The target is an Htaa domain-containing protein from Actinomycetes, possibly a single domain of it: MNLTWTIRRSFVDYVERSGGSVEASDGAHRSADGFVFETVESNAHSARYRGTVRFRAHGGLLDVIVADPQVRFEGAGGTIAVRASEDPSDPPVVLARVGEPDAAGAPQLRLTVDGARLLGDVYSPGELLDPFRAAGEDA

The starting design is a 73-residue minibinder: SPRIRLRFRSSEDREIYLELVRAAFERLREEGEAPPPPESLSDEEALEEARRFARKERNRRLLLRALFRAVNQ

Co-folded model of the target and the binder:
């Protein structure tokens, strides 16, 4: 089951309206429902995915990498962490905390301090990201 | 110190950035985060102002936020 995730639609729109680029590679692709990351490993407590989404704008002043998402679940919460660099040996950065699902069952992702820095310092910590879906592509 | 090189995919993208940079610096000056402008800046001077400002990490963060606001006006 792959991860489908727009990350944050307003960020995608911002980069594109800036004349920038949003590129998926290395196991990720862009779909109508968001970026699709390939599953590497999944169990009841965590899931690891493969793929890279890279945002570039402002002549290279903005250059953001969101790669190889890792989702962990602990009790009523959890985290989603990503690799923020081209170096696969760099440790993941916790991009957001996963809160209780909303009424529709969608995870509520709230940006961490590190996540706000990762996204080019244009959002405040605690702002909502878009929910992800870990359903099959056939759904 | 090393120079920041700006690369654009097209002249249209460069023009979009120039418009955004001018708007961003107007706001930064109003907020006291950047010095008052000379009476006018050429396009090249505006790009150079942004490049110099962004050499410091705190200033880069401020500029990125101002650019984001300019896009979303």

The target's site combines a helix bearing Tyr14, Arg17 and Ser18, the adjoining Gly19 to Ser21, a stretch from His58 to Leu62, and Arg117 with the loop from Gly120 to Tyr123. The binder meets it with an early loop and its first and third helices. All structures and binding effects here come from computer modelling rather than measurement. Each round edits the parent, the best design so far.

What happens when the binder takes isoleucine 16 to arginine and arginine 60 to histidine? Predicted affinity falls. In the first helix, Ile16 rests against target Ser18, whereas arginine only grazes Ser18 and Arg17. In the third, His60 hydrogen-bonds to the backbone of target Leu61. Binder Arg61 gains a salt bridge to Asp121, but binder Leu20 leaves Ser18.

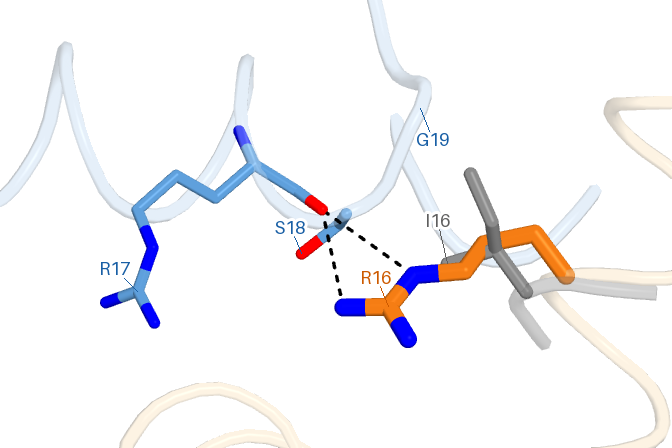
Isoleucine 16 to arginine near target Arg17, Ser18 and Gly19, with the old side chain gray, the new one orange and target residues blue. These views use one predicted model apiece and draw its polar contacts as dashes; the description keeps to bonds found in a majority of the models.

What does arginine 60 to histidine do alone? Predicted binding is about the same. The backbone hydrogen bond again replaces packing against target Leu61, which gains binder Leu6 and Tyr17 as neighbours but loses Leu63. This points to Arg16 as the previous round's problem, perhaps because a long, charged side chain packs poorly there.

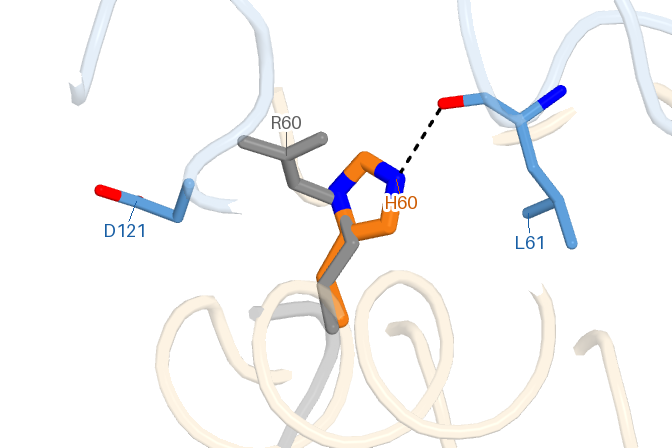
Arginine 60 to histidine, with target Leu61 and Asp121.

How about serine 11 to proline with valine 71 to alanine? The pair is expected to make little difference. Neither residue at 11 steadily contacts the target. Val71, late in the third helix, touches target Tyr14, Arg17 and Ser18. Alanine keeps the Tyr14 contact and the backbone hydrogen bond to Arg17, which may be enough.

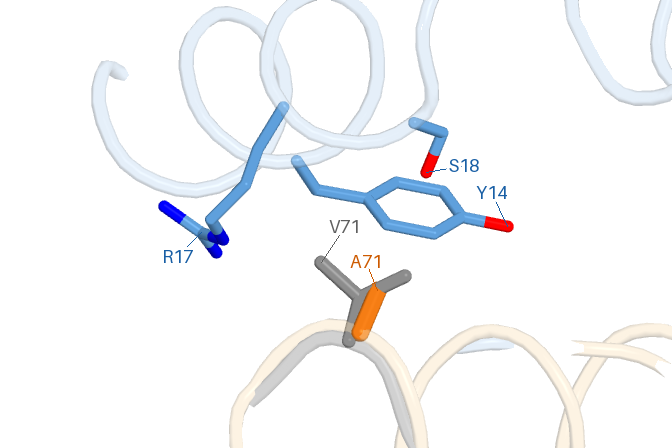
Valine 71 to alanine beside target Tyr14, Arg17 and Ser18.

What follows from phenylalanine 68 to leucine? Predicted affinity falls sharply. From the third helix, Phe68 lies against target Tyr14, Val122 and Tyr123, and leucine reaches only the first two. Hydrophobicity alone seems insufficient where a broad, flat ring can span both tyrosines.

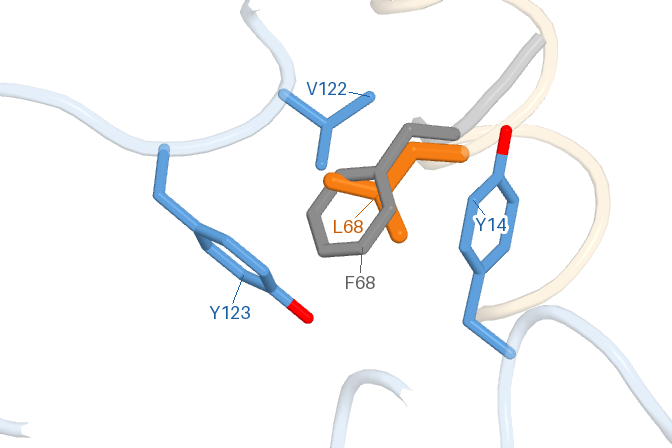
Phenylalanine 68 to leucine among target Tyr14, Val122 and Tyr123.

How does the binder fare with leucine 67 to glutamine and valine 71 to glutamine? These edits are expected to hurt badly. In the parent, Leu67 rests on target His58 and Val71 on the target helix, but the variant cannot be placed reliably. Burying polar amides without partners could be costly, though either edit might be responsible.

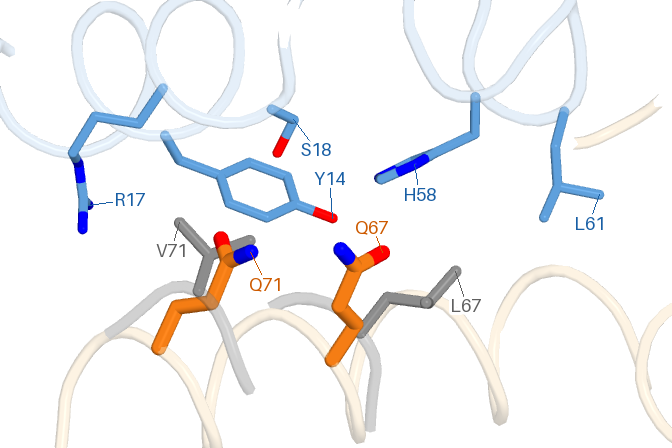
Glutamines at binder positions 67 and 71, with target Tyr14, Arg17, Ser18, His58 and Leu61.

And with leucine 63 to glutamine and valine 71 to isoleucine? Predicted binding is much weaker, again with no dependable binding geometry. Glutamine may be a poor substitute for Leu63's nonpolar contact with target Leu61, or isoleucine may crowd the target helix. The pair cannot separate these possibilities.

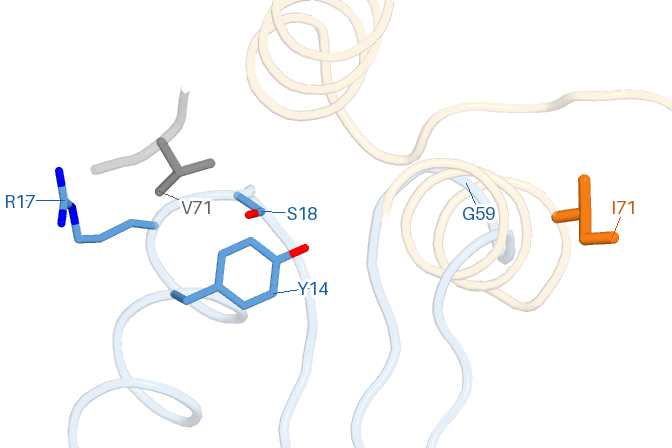
Valine 71 to isoleucine, overlaid on the parent's pose, with target Tyr14, Arg17, Ser18 and Gly59.

What comes of leucine 6 to isoleucine with arginine 61 to tyrosine? Together they are predicted to impair binding severely. Yet loop residue 6 still touches target Gly59, and residue 61 still touches Asp121. Losing a positive charge near that aspartate might matter, but the contacts do not explain so large a drop.

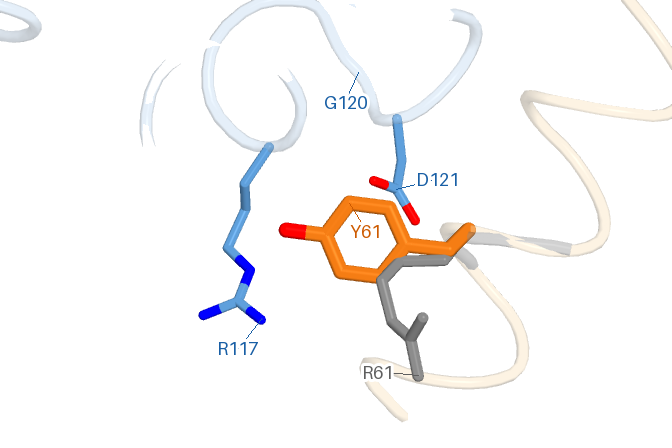
Arginine 61 to tyrosine near target Arg117, Gly120 and Asp121.

What if the edits are arginine 61 to lysine and phenylalanine 68 to tyrosine? Predicted affinity holds roughly steady. Lysine stays against target Asp121, though close to the like-charged Arg117. Tyrosine keeps all three of Phe68's partners and adds a hydrogen bond to Tyr123, consistent with the ring being what counts.

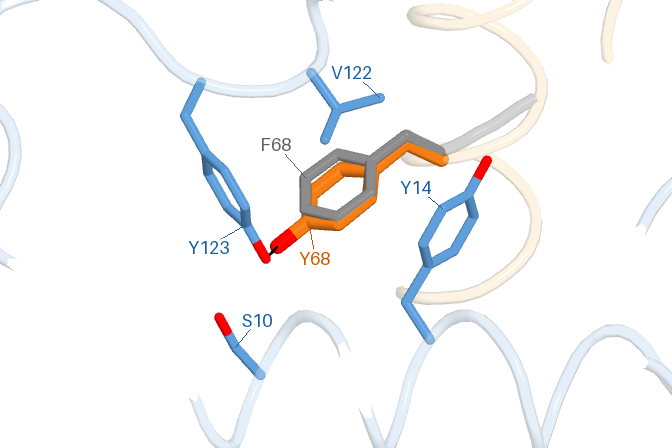
Phenylalanine 68 to tyrosine, with target Ser10, Tyr14, Val122 and Tyr123.

Where does phenylalanine 68 to glycine lead? It is expected to reduce affinity greatly. Without a side chain, the position loses target Tyr123 and hardly meets Tyr14 or Val122. Glycine may also loosen the helix, and a new hydrogen bond from binder Arg60 to target Leu61 does not compensate.

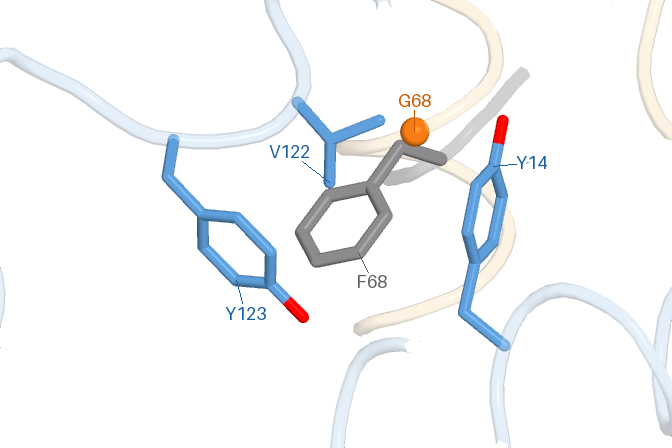
Phenylalanine 68 to glycine opposite target Tyr14, Val122 and Tyr123.

What is the effect of aspartate 13 to glutamate with arginine 61 to lysine? Predicted affinity rises, and this design becomes the parent. Glu13, in the first helix, keeps aspartate's contact with target Gly19, while Lys61 sits by Asp121 and Arg117. Binder Arg9 gains Ser21, and binder Glu57 no longer lies near the like-charged Asp121, although that also happens in unsuccessful rounds. Glutamate's greater reach and helix preference may help, but neither edit is tested alone.

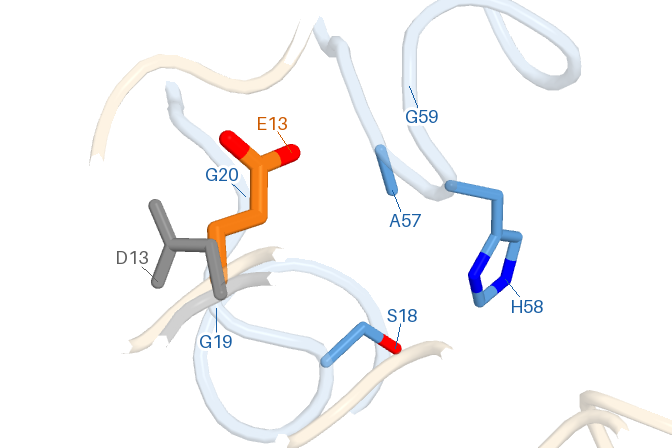
Aspartate 13 to glutamate, with target Ser18, Gly19, Gly20, Ala57, His58 and Gly59.

What does arginine 9 to isoleucine do to this parent? Predicted binding hardly moves. The loop residue loses its hydrogen bonds to the backbone of target Gly19 and Gly20 but still lies against Gly20 and Ser21. Binder Glu13 gains bonds to the backbone of His58 and Gly59, possibly offsetting the loss.

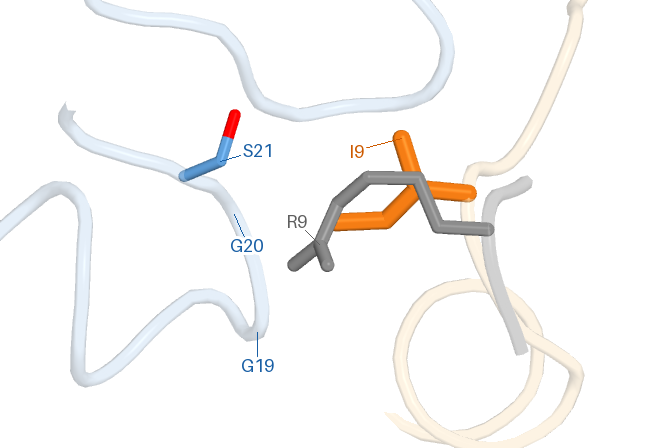
Arginine 9 to isoleucine beside target Gly19, Gly20 and Ser21.

How do leucine 63 to tryptophan and phenylalanine 68 to isoleucine fare? The combination is expected to hurt. Despite its size, tryptophan only brushes target Leu61, and isoleucine misses Tyr123. Binder Leu64 also loses Leu62, and binder Arg65 loses a hydrogen bond to Asp121's backbone, suggesting a poorer fit along the third helix.

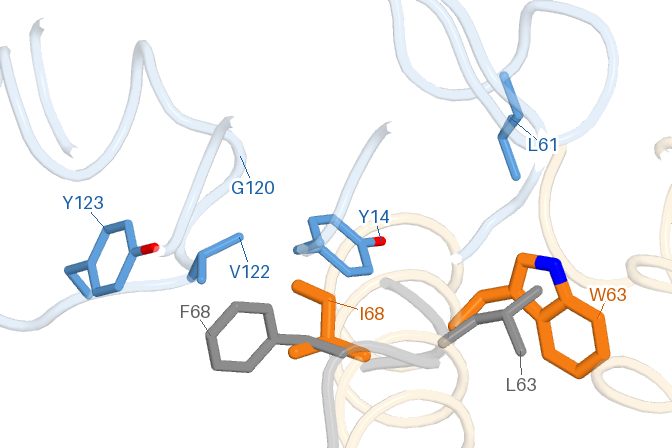
Phenylalanine 68 to isoleucine and leucine 63 to tryptophan, with target Tyr14, Leu61, Gly120, Val122 and Tyr123.

What about arginine 9 to threonine with phenylalanine 68 to valine? Predicted binding is weaker. Threonine makes no lasting contact with the target, and valine retains Tyr14 and Val122 but not Tyr123. Both edits may contribute, and the result fits the pattern for nonaromatic residues at 68.

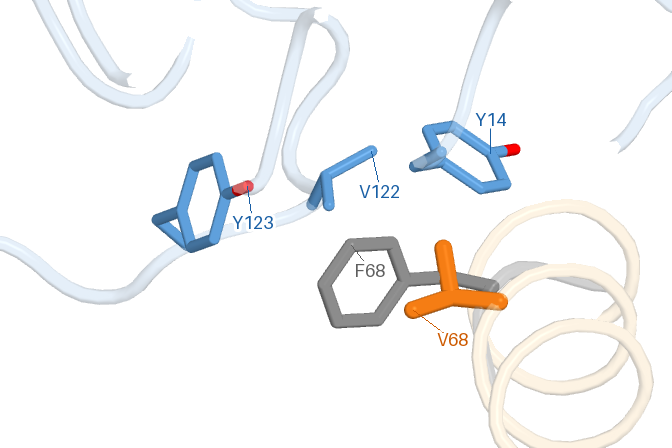
Phenylalanine 68 to valine facing target Tyr14, Val122 and Tyr123.

What results from leucine 20 to asparagine and lysine 61 to methionine? No real change in affinity is expected. Asn20, in the first helix, lets go of target Ser18, which binder Val71 now touches. Methionine keeps the Asp121 contact without repelling Arg117, so a positive charge at 61 appears optional.

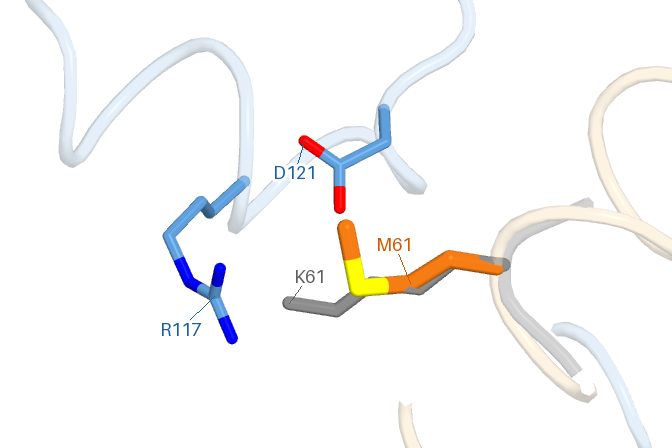
Lysine 61 to methionine near target Arg117 and Asp121.

How does the binder respond to valine 21 to alanine? The edit is predicted to improve binding and is carried forward. Neither side chain steadily touches the target, and binder Arg9 even loses target Ser21, so the contacts offer no explanation. Alanine favors helices more than valine does and may steady the first helix.

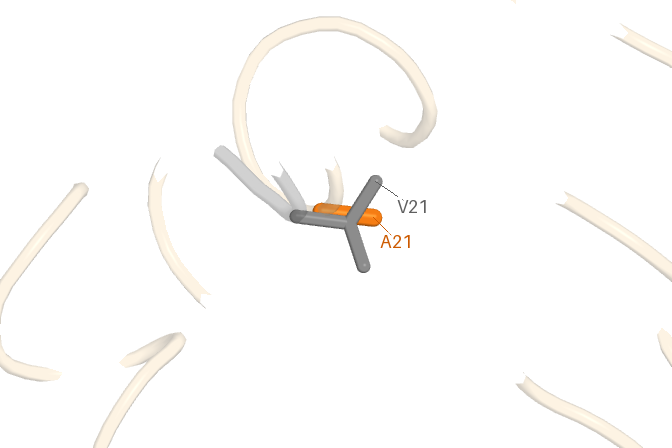
Valine 21 to alanine, with no target residue close enough to draw.

What does arginine 60 to histidine do in this parent? Predicted affinity again stays level. Arg60 now has no consistent target contact, and histidine supplies the hydrogen bond to target Leu61's backbone. Binder Tyr17 gains Leu61 while Leu63 loses it, apparently an even trade.

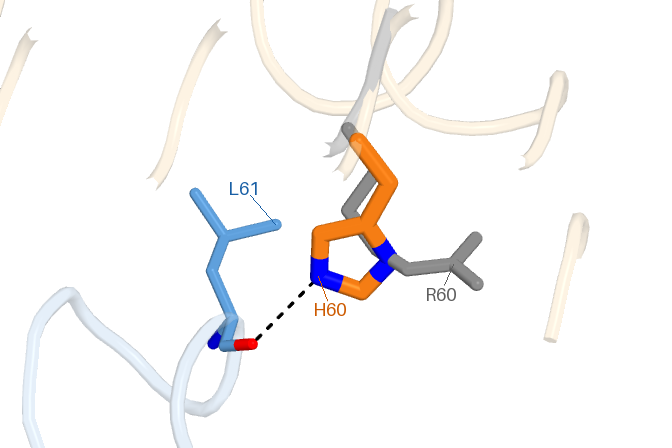
Arginine 60 to histidine next to target Leu61.

What happens with leucine 63 to glutamate and phenylalanine 68 to tyrosine? Predicted affinity falls steeply, and no trustworthy complex emerges. Since Tyr68 is tolerated in an earlier pair, suspicion rests on glutamate, which would put a charge against the nonpolar target Leu61.

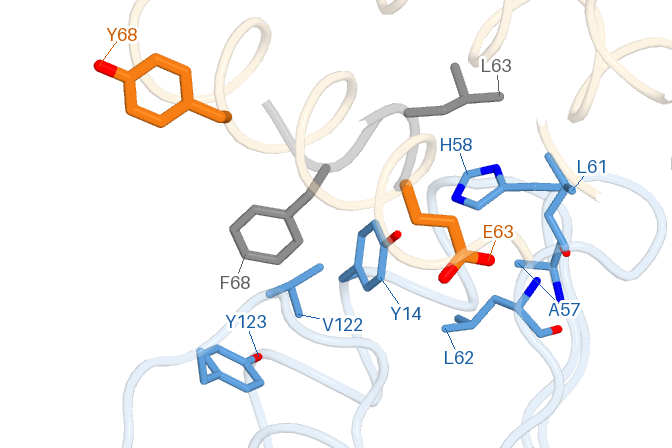
Phenylalanine 68 to tyrosine and leucine 63 to glutamate, overlaid on the parent's pose, with target Tyr14, Ala57, His58, Leu61, Leu62, Val122 and Tyr123.

The best design carries aspartate 13 to glutamate, valine 21 to alanine and arginine 61 to lysine. Its interface is modelled with confidence, and its predicted binding is much stronger than the starting design's: SPRIRLRFRSSEEREIYLELARAAFERLREEGEAPPPPESLSDEEALEEARRFARKERNRKLLLRALFRAVNQ

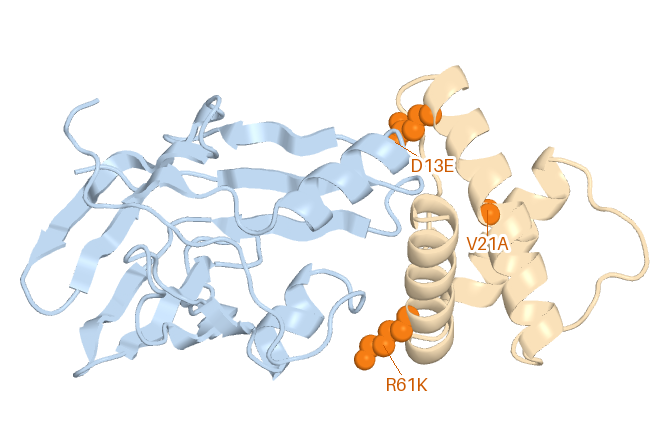
The whole final complex, with the target pale blue, the binder pale orange and the changed side chains as orange spheres.

Against this target, the predictions most clearly favor an aromatic ring at binder position 68, spanning target Tyr14, Val122 and Tyr123. Around it, the best design sets Leu63 and Leu64 against target Leu61, Leu67 against His58, and a small nonpolar residue at 71 against Tyr14. Its early loop meets the target's glycines, and Asn72 hydrogen-bonds to Arg17.

In the first helix, the predictions favor keeping Ile16 against target Ser18 and using alanine at 21, along with Glu13 paired with Lys61 in the third helix. Positions 9, 20, 60 and 61 allow some variation, and extra hydrogen bonds do not by themselves raise predicted affinity. Avoid aliphatic residues or glycine at 68. On the less certain evidence of paired edits, also avoid polar or bulky residues at 63, arginine at 16, glutamines at 67 and 71, and Tyr61 combined with Ile6.